User: How does this 80-residue minibinder sit on its target, a SKP1-like protein from a flowering plant?

Target: MAQNLVGLTEKLSLSSNKIVNRVSDGDSFEIDEAVARESHTIAEMLDAGCAGEIPLQNVTGKILDKVIDYCKTHVEAGLIFEEDEEAKKKLKIWKAEFMRVDLETISELILAANYLNLPGLLDLSCQTLADYIKDKTPEDVREIFNIQNDFTPEEEAAVRKENVWAFE

Starting binder: MSELERIIRRLLERLDPEAVLALIRKMLERRGVDPEVIAEVIRDLERKMESGELKDFKGENLAEVFQFIADELERRRAAQ

Reply: The binder's first helix lays hydrophobic side chains against target L103, I110, L111, I133 and I144, with salt bridges to target E104 and E108. Its second helix follows target D123 through K134, and its fourth touches target F145, V164 and F167. All structures and binding effects here are computed, and only experiments could confirm them. Each step is compared with the template, the best design so far.

User: What do R10Y and K26V do to the starting binder?

Reply: Binder R10, in helix 1, forms salt bridges with target E104 and E108. Binder K26, in helix 2, pairs with target D123 and lies against C126 and Q127. The predicted effect is strongly negative, and no reliable pose emerges. Removing two positive charges that face acidic residues is a plausible cause.

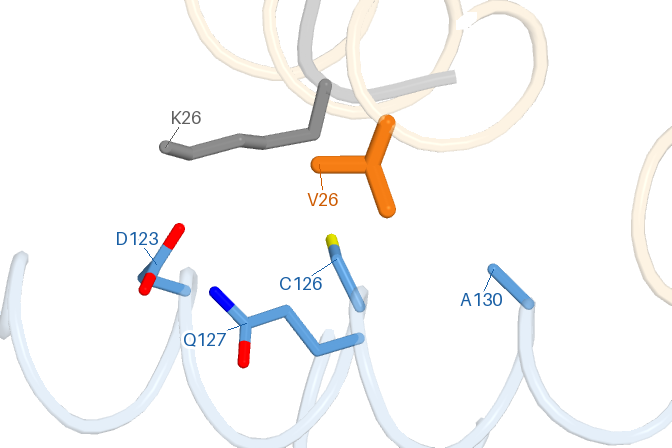
Binder K26V is shown with the old side chain gray, the new one orange, and target D123, C126, Q127 and A130 blue. Throughout, dashed lines are the polar contacts of just the one model drawn; only those that persist from model to model count as bonds in the text.

User: What about K26T with L73M?

Reply: This again replaces the lysine paired with target D123, along with a helix 4 leucine touching target V164. The predicted effect is negative. Threonine still meets target C126 and Q127 but cannot form the salt bridge, methionine finds no lasting partner, and binder L23 loses target L129. Any of these losses could contribute.

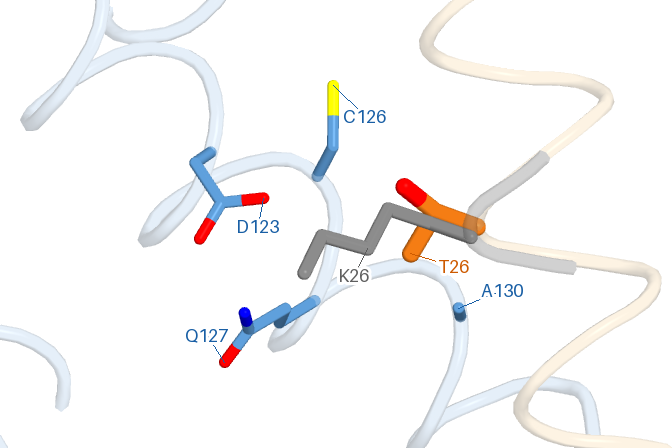
Binder K26T appears beside target D123, C126, Q127 and A130.

User: And R10N with F66I?

Reply: Binder R10 bridges to the two target glutamates, while F66, in helix 4, rests on target F145. The prediction is neutral. The binder shifts, with asparagine grazing target L111 and isoleucine keeping target F145. Those salt bridges therefore seem dispensable, at least in this pairing.

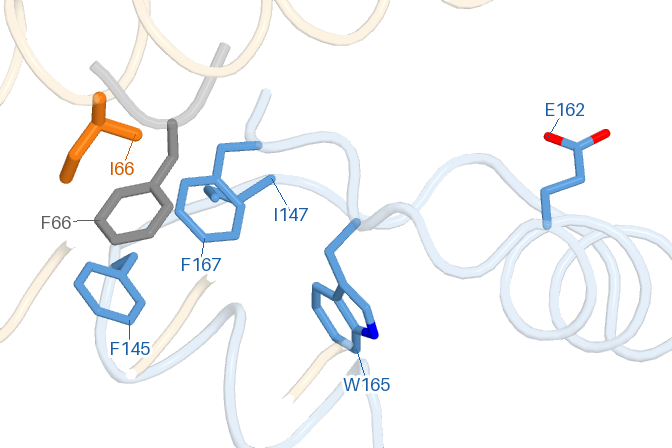
Binder F66I is drawn with target F145, I147, E162, W165 and F167.

User: What happens with L4I and D71Y?

Reply: Binder L4, in helix 1, touches target Y132, I133 and I144; binder D71, in helix 4, has no regular partner. The predicted effect is neutral, so the start remains the template. In a shifted pose, isoleucine meets target L103, I133 and I144, and tyrosine hydrogen-bonds to target R160 and leans on F167, without a net gain.

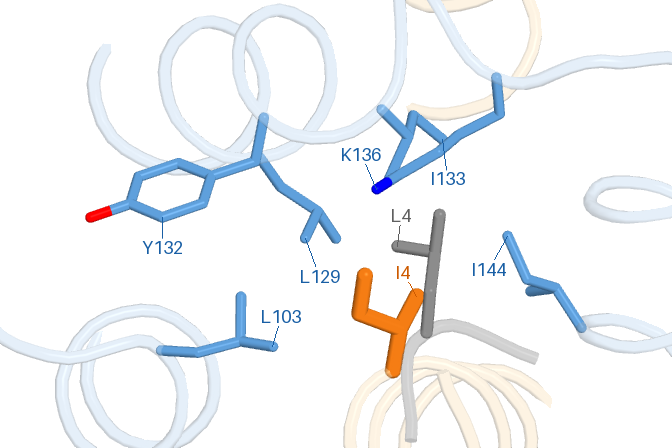
Binder L4I is shown among target residues including L103, Y132, I133 and I144.

User: Suppose L4I comes with I8L instead?

Reply: Binder I8 sits one turn beyond L4, against target I144 and F145. This step has a positive predicted effect, and both substitutions enter the template. The binder repositions, and both new side chains settle on target I133. Leucine and isoleucine differ only in branching, so a better shape match is likely, though neither substitution is tested alone.

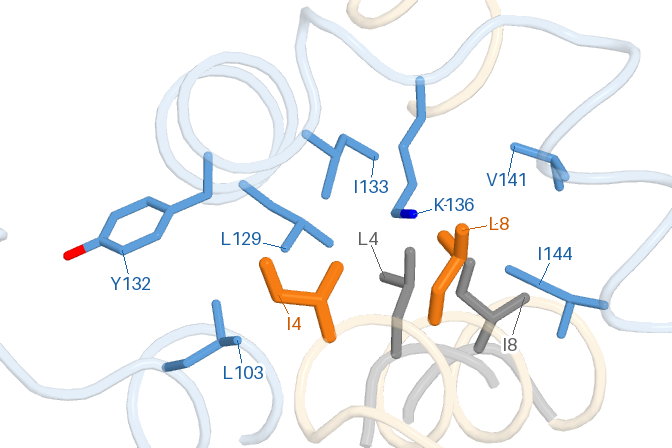
Binder L4I and I8L appear with target residues including Y132, I133, V141 and I144.

User: How do L15Y and E60A fare on that template?

Reply: Binder L15, in the loop after helix 1, nestles against target I110, L111 and N114. Binder E60, in helix 4, makes no sustained contact. The predicted effect is strongly negative, leaving the binder without a dependable placement. Tyrosine may be too bulky and polar for the leucine's site, but the alanine could also matter.

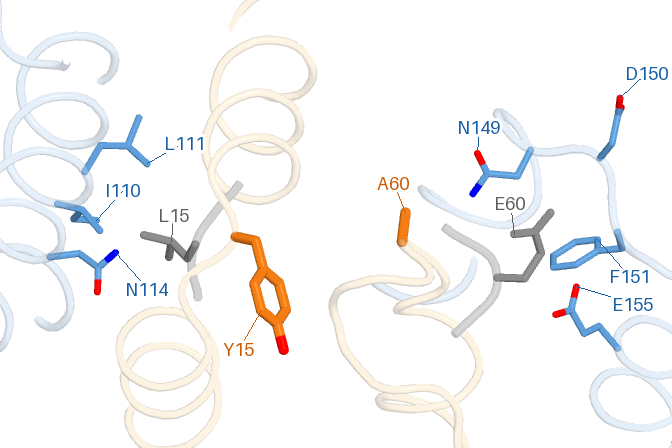
Binder L15Y and E60A are overlaid on the earlier pose, with target residues including I110, L111, N114 and F151.

User: What about R14V and L62H?

Reply: Binder R14, in helix 1, lies against target L111, while L62, in helix 4, now has no steady partner. The prediction comes out negative. Valine keeps target L111, histidine stays unengaged, and the shifted pose pairs binder R10 with target E108. These contacts don't explain the decline.

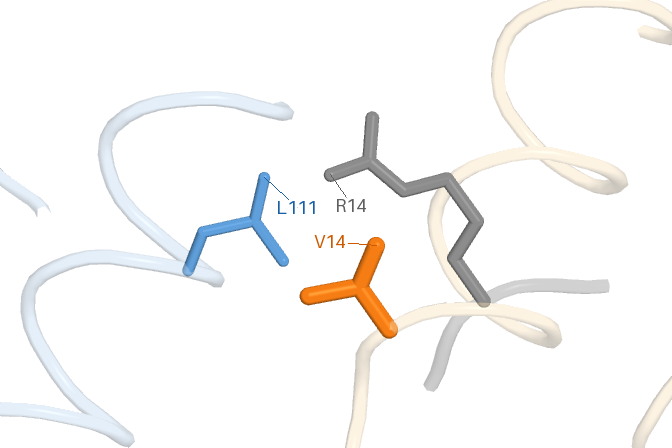
Binder R14V is shown beside target L111.

User: And R31A with Q67K?

Reply: Binder R31, in helix 2, brushes target K134, K136 and T137, and binder Q67, in helix 4, just reaches target R142. The predicted effect is negative. Both positions lose contact as the binder moves, although its R10 gains target E108. Those light contacts may matter, or lysine may be unwelcome near the target's arginine.

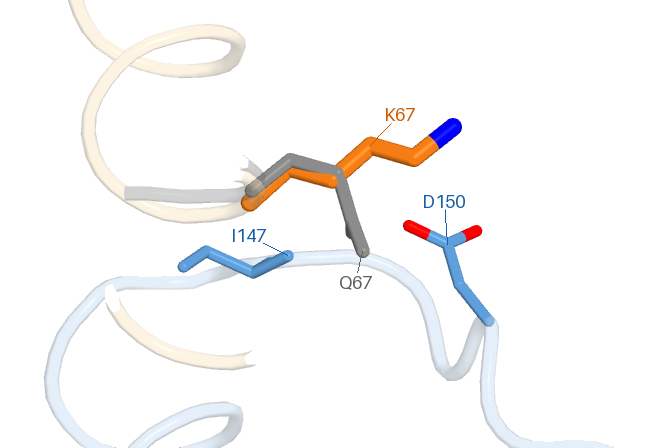
Binder Q67K appears with target I147 and D150, the old binder overlaid on the new pose.

User: What do D16T and A22L do?

Reply: Binder D16, in the first loop, grazes target N114, and binder A22, in helix 2, has no consistent contact. The predicted effect is positive, and both join the template. Threonine hydrogen-bonds to target N114 and leucine reaches target L122. As the pose adjusts, binder E74 pairs with target R142 and binder A19 leaves target N114. Added hydrophobic packing and polar pairing probably help, but the credit cannot be divided.

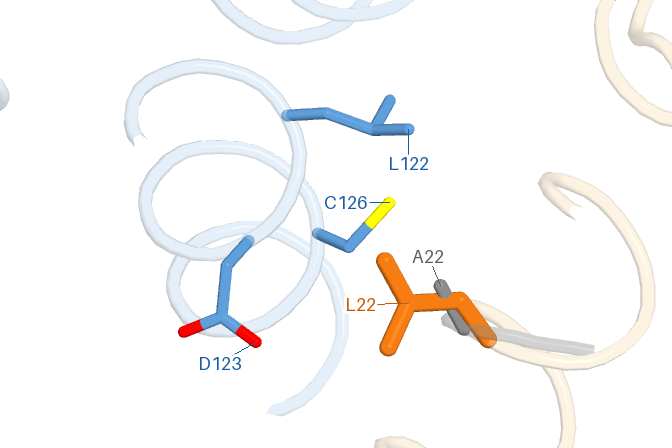
Binder A22L is drawn with target L122, D123 and C126.

User: How about I38V and K55P?

Reply: Neither binder I38, in helix 3, nor K55, in a loop, engages the target. The prediction is essentially unchanged. Both replacements also stay off the interface, which probably explains the tolerance despite small contact changes elsewhere.

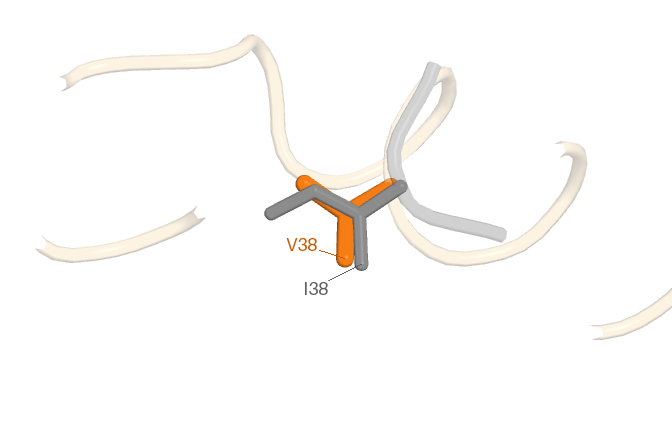
Binder I38V is shown with the old binder overlaid on the new pose and no target residue nearby.

User: And E13D with D56S?

Reply: Binder E13, in helix 1, and D56, in a loop, also lack target partners. The predicted effect is neutral, and neither replacement finds one. Binder R10 gains target E108 and binder I69 meets target F145, with no evident benefit.

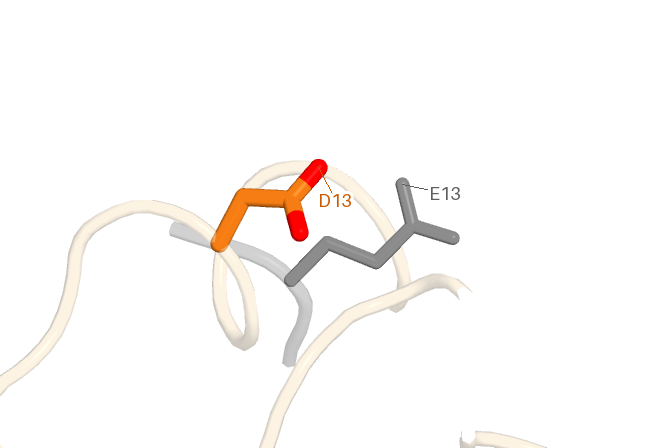
Binder E13D appears with the old binder overlaid on the new pose and no target residue in range.

User: What follows from K26F and M27E?

Reply: Binder K26 holds target D123 and C126 and now hydrogen-bonds to Q127. Its neighbour M27 fits against target A130, I133 and F145. The predicted effect is strongly negative, with no trustworthy pose. The pair removes a salt bridge and puts a charge at a hydrophobic patch, either of which could be costly.

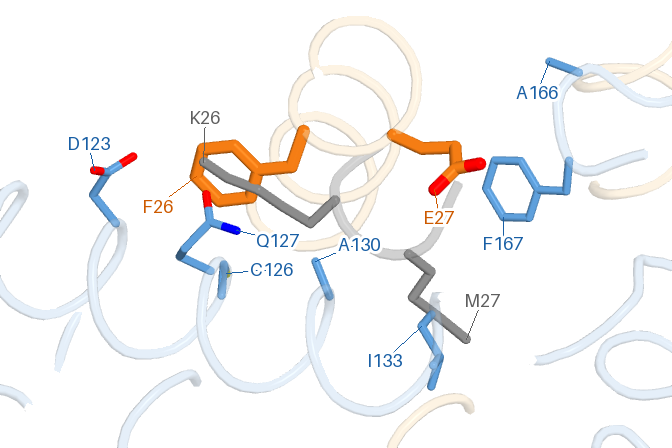
Binder K26F and M27E are shown with target residues including D123, C126, Q127, A130 and I133.

User: What if K55P comes with R14E?

Reply: Binder R14 rests on target L111, while K55 is off the interface. This step is neutral in the prediction. The pose shifts, glutamate hydrogen-bonds to target Y115, and proline stays clear. Binder R31 loses its hydrogen bond to the backbone of target T137, perhaps offsetting the new one.

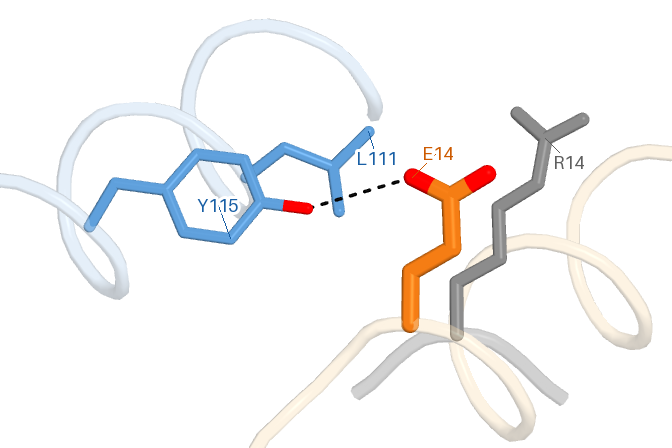
Binder R14E appears with target L111 and Y115, the old binder overlaid on the new pose.

User: And R30E with F66I?

Reply: Binder R30, in helix 2, lies along target A130, D131 and K134, forming a salt bridge with D131. Binder F66 touches target F145 and I147. The predicted effect is neutral. Glutamate keeps the packing, hydrogen-bonds to target Q127 and pairs with K134, which may balance repulsion from D131. Isoleucine keeps its partners and adds target V141 and R142.

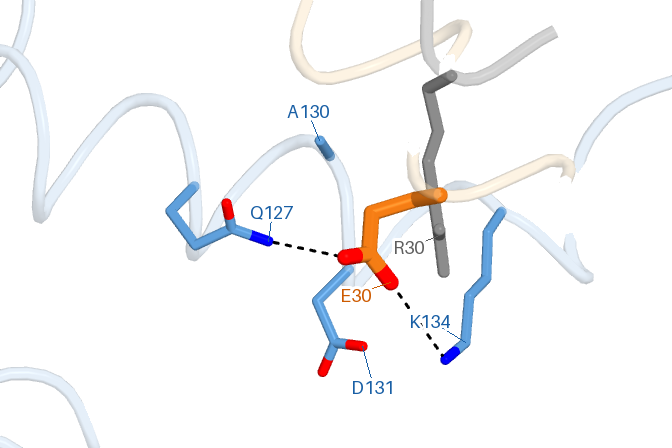
Binder R30E is drawn with target Q127, A130, D131 and K134.

User: What about T16H and E74W?

Reply: Binder T16 hydrogen-bonds to target N114, and binder E74, in helix 4, pairs with target R142. No real change is predicted, so the template stays. In a shifted pose, histidine bonds to target N114 through its own backbone, and tryptophan only skims target R142. New packing of binder L28 on target F145 may compensate for the lost salt bridge.

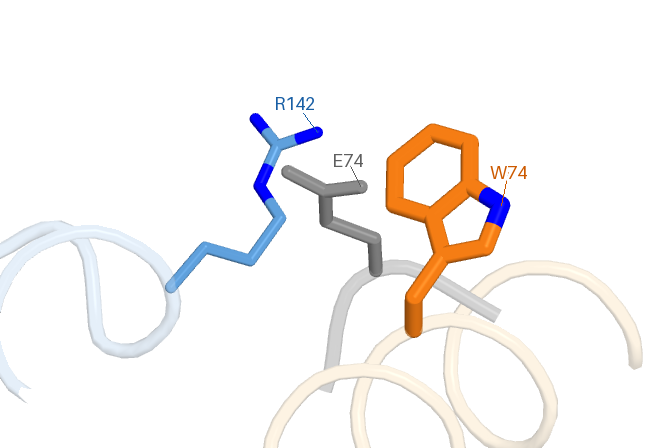
Binder E74W is shown beside target R142.

User: Which design is best overall?

Reply: The template carrying L4I, I8L, D16T and A22L. Its predicted effect relative to the start is strongly positive, and its interface is modelled with confidence.

Final binder: MSEIERILRRLLERLTPEAVLLLIRKMLERRGVDPEVIAEVIRDLERKMESGELKDFKGENLAEVFQFIADELERRRAAQ

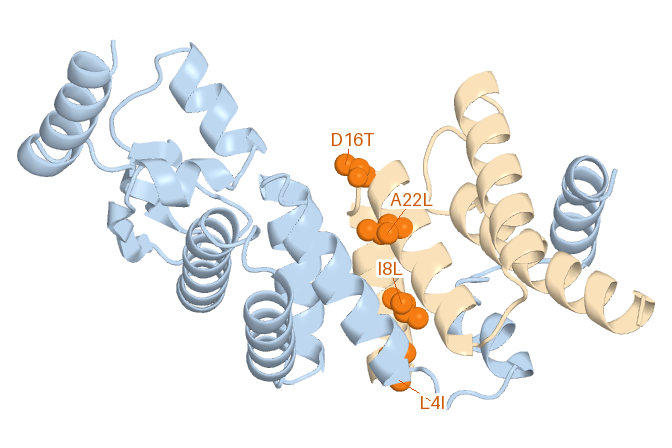
The final complex shows the target pale blue, the binder pale orange, and the side chains changed from the start as orange spheres.

User: So what does this target want from a binder?

Reply: The predictions favor a well-fitted hydrophobic core: binder I4 and L8 on target I133, binder L11 and L15 on target I110 and L111, binder L22 on target L122, and binder M27 and F66 on target F145, with isoleucine also tolerated at 66. Around it, they favor lysine at binder position 26, facing target D123, and a hydrogen bond from position 16 to target N114. The salt bridges of binder R10, R30 and E74 appear more negotiable.

They disfavor designs that replace binder K26, put tyrosine at 15 or a charge at 27, or combine R14V with L62H or R31A with Q67K. Because the substitutions come in pairs, each single-position preference remains an inference.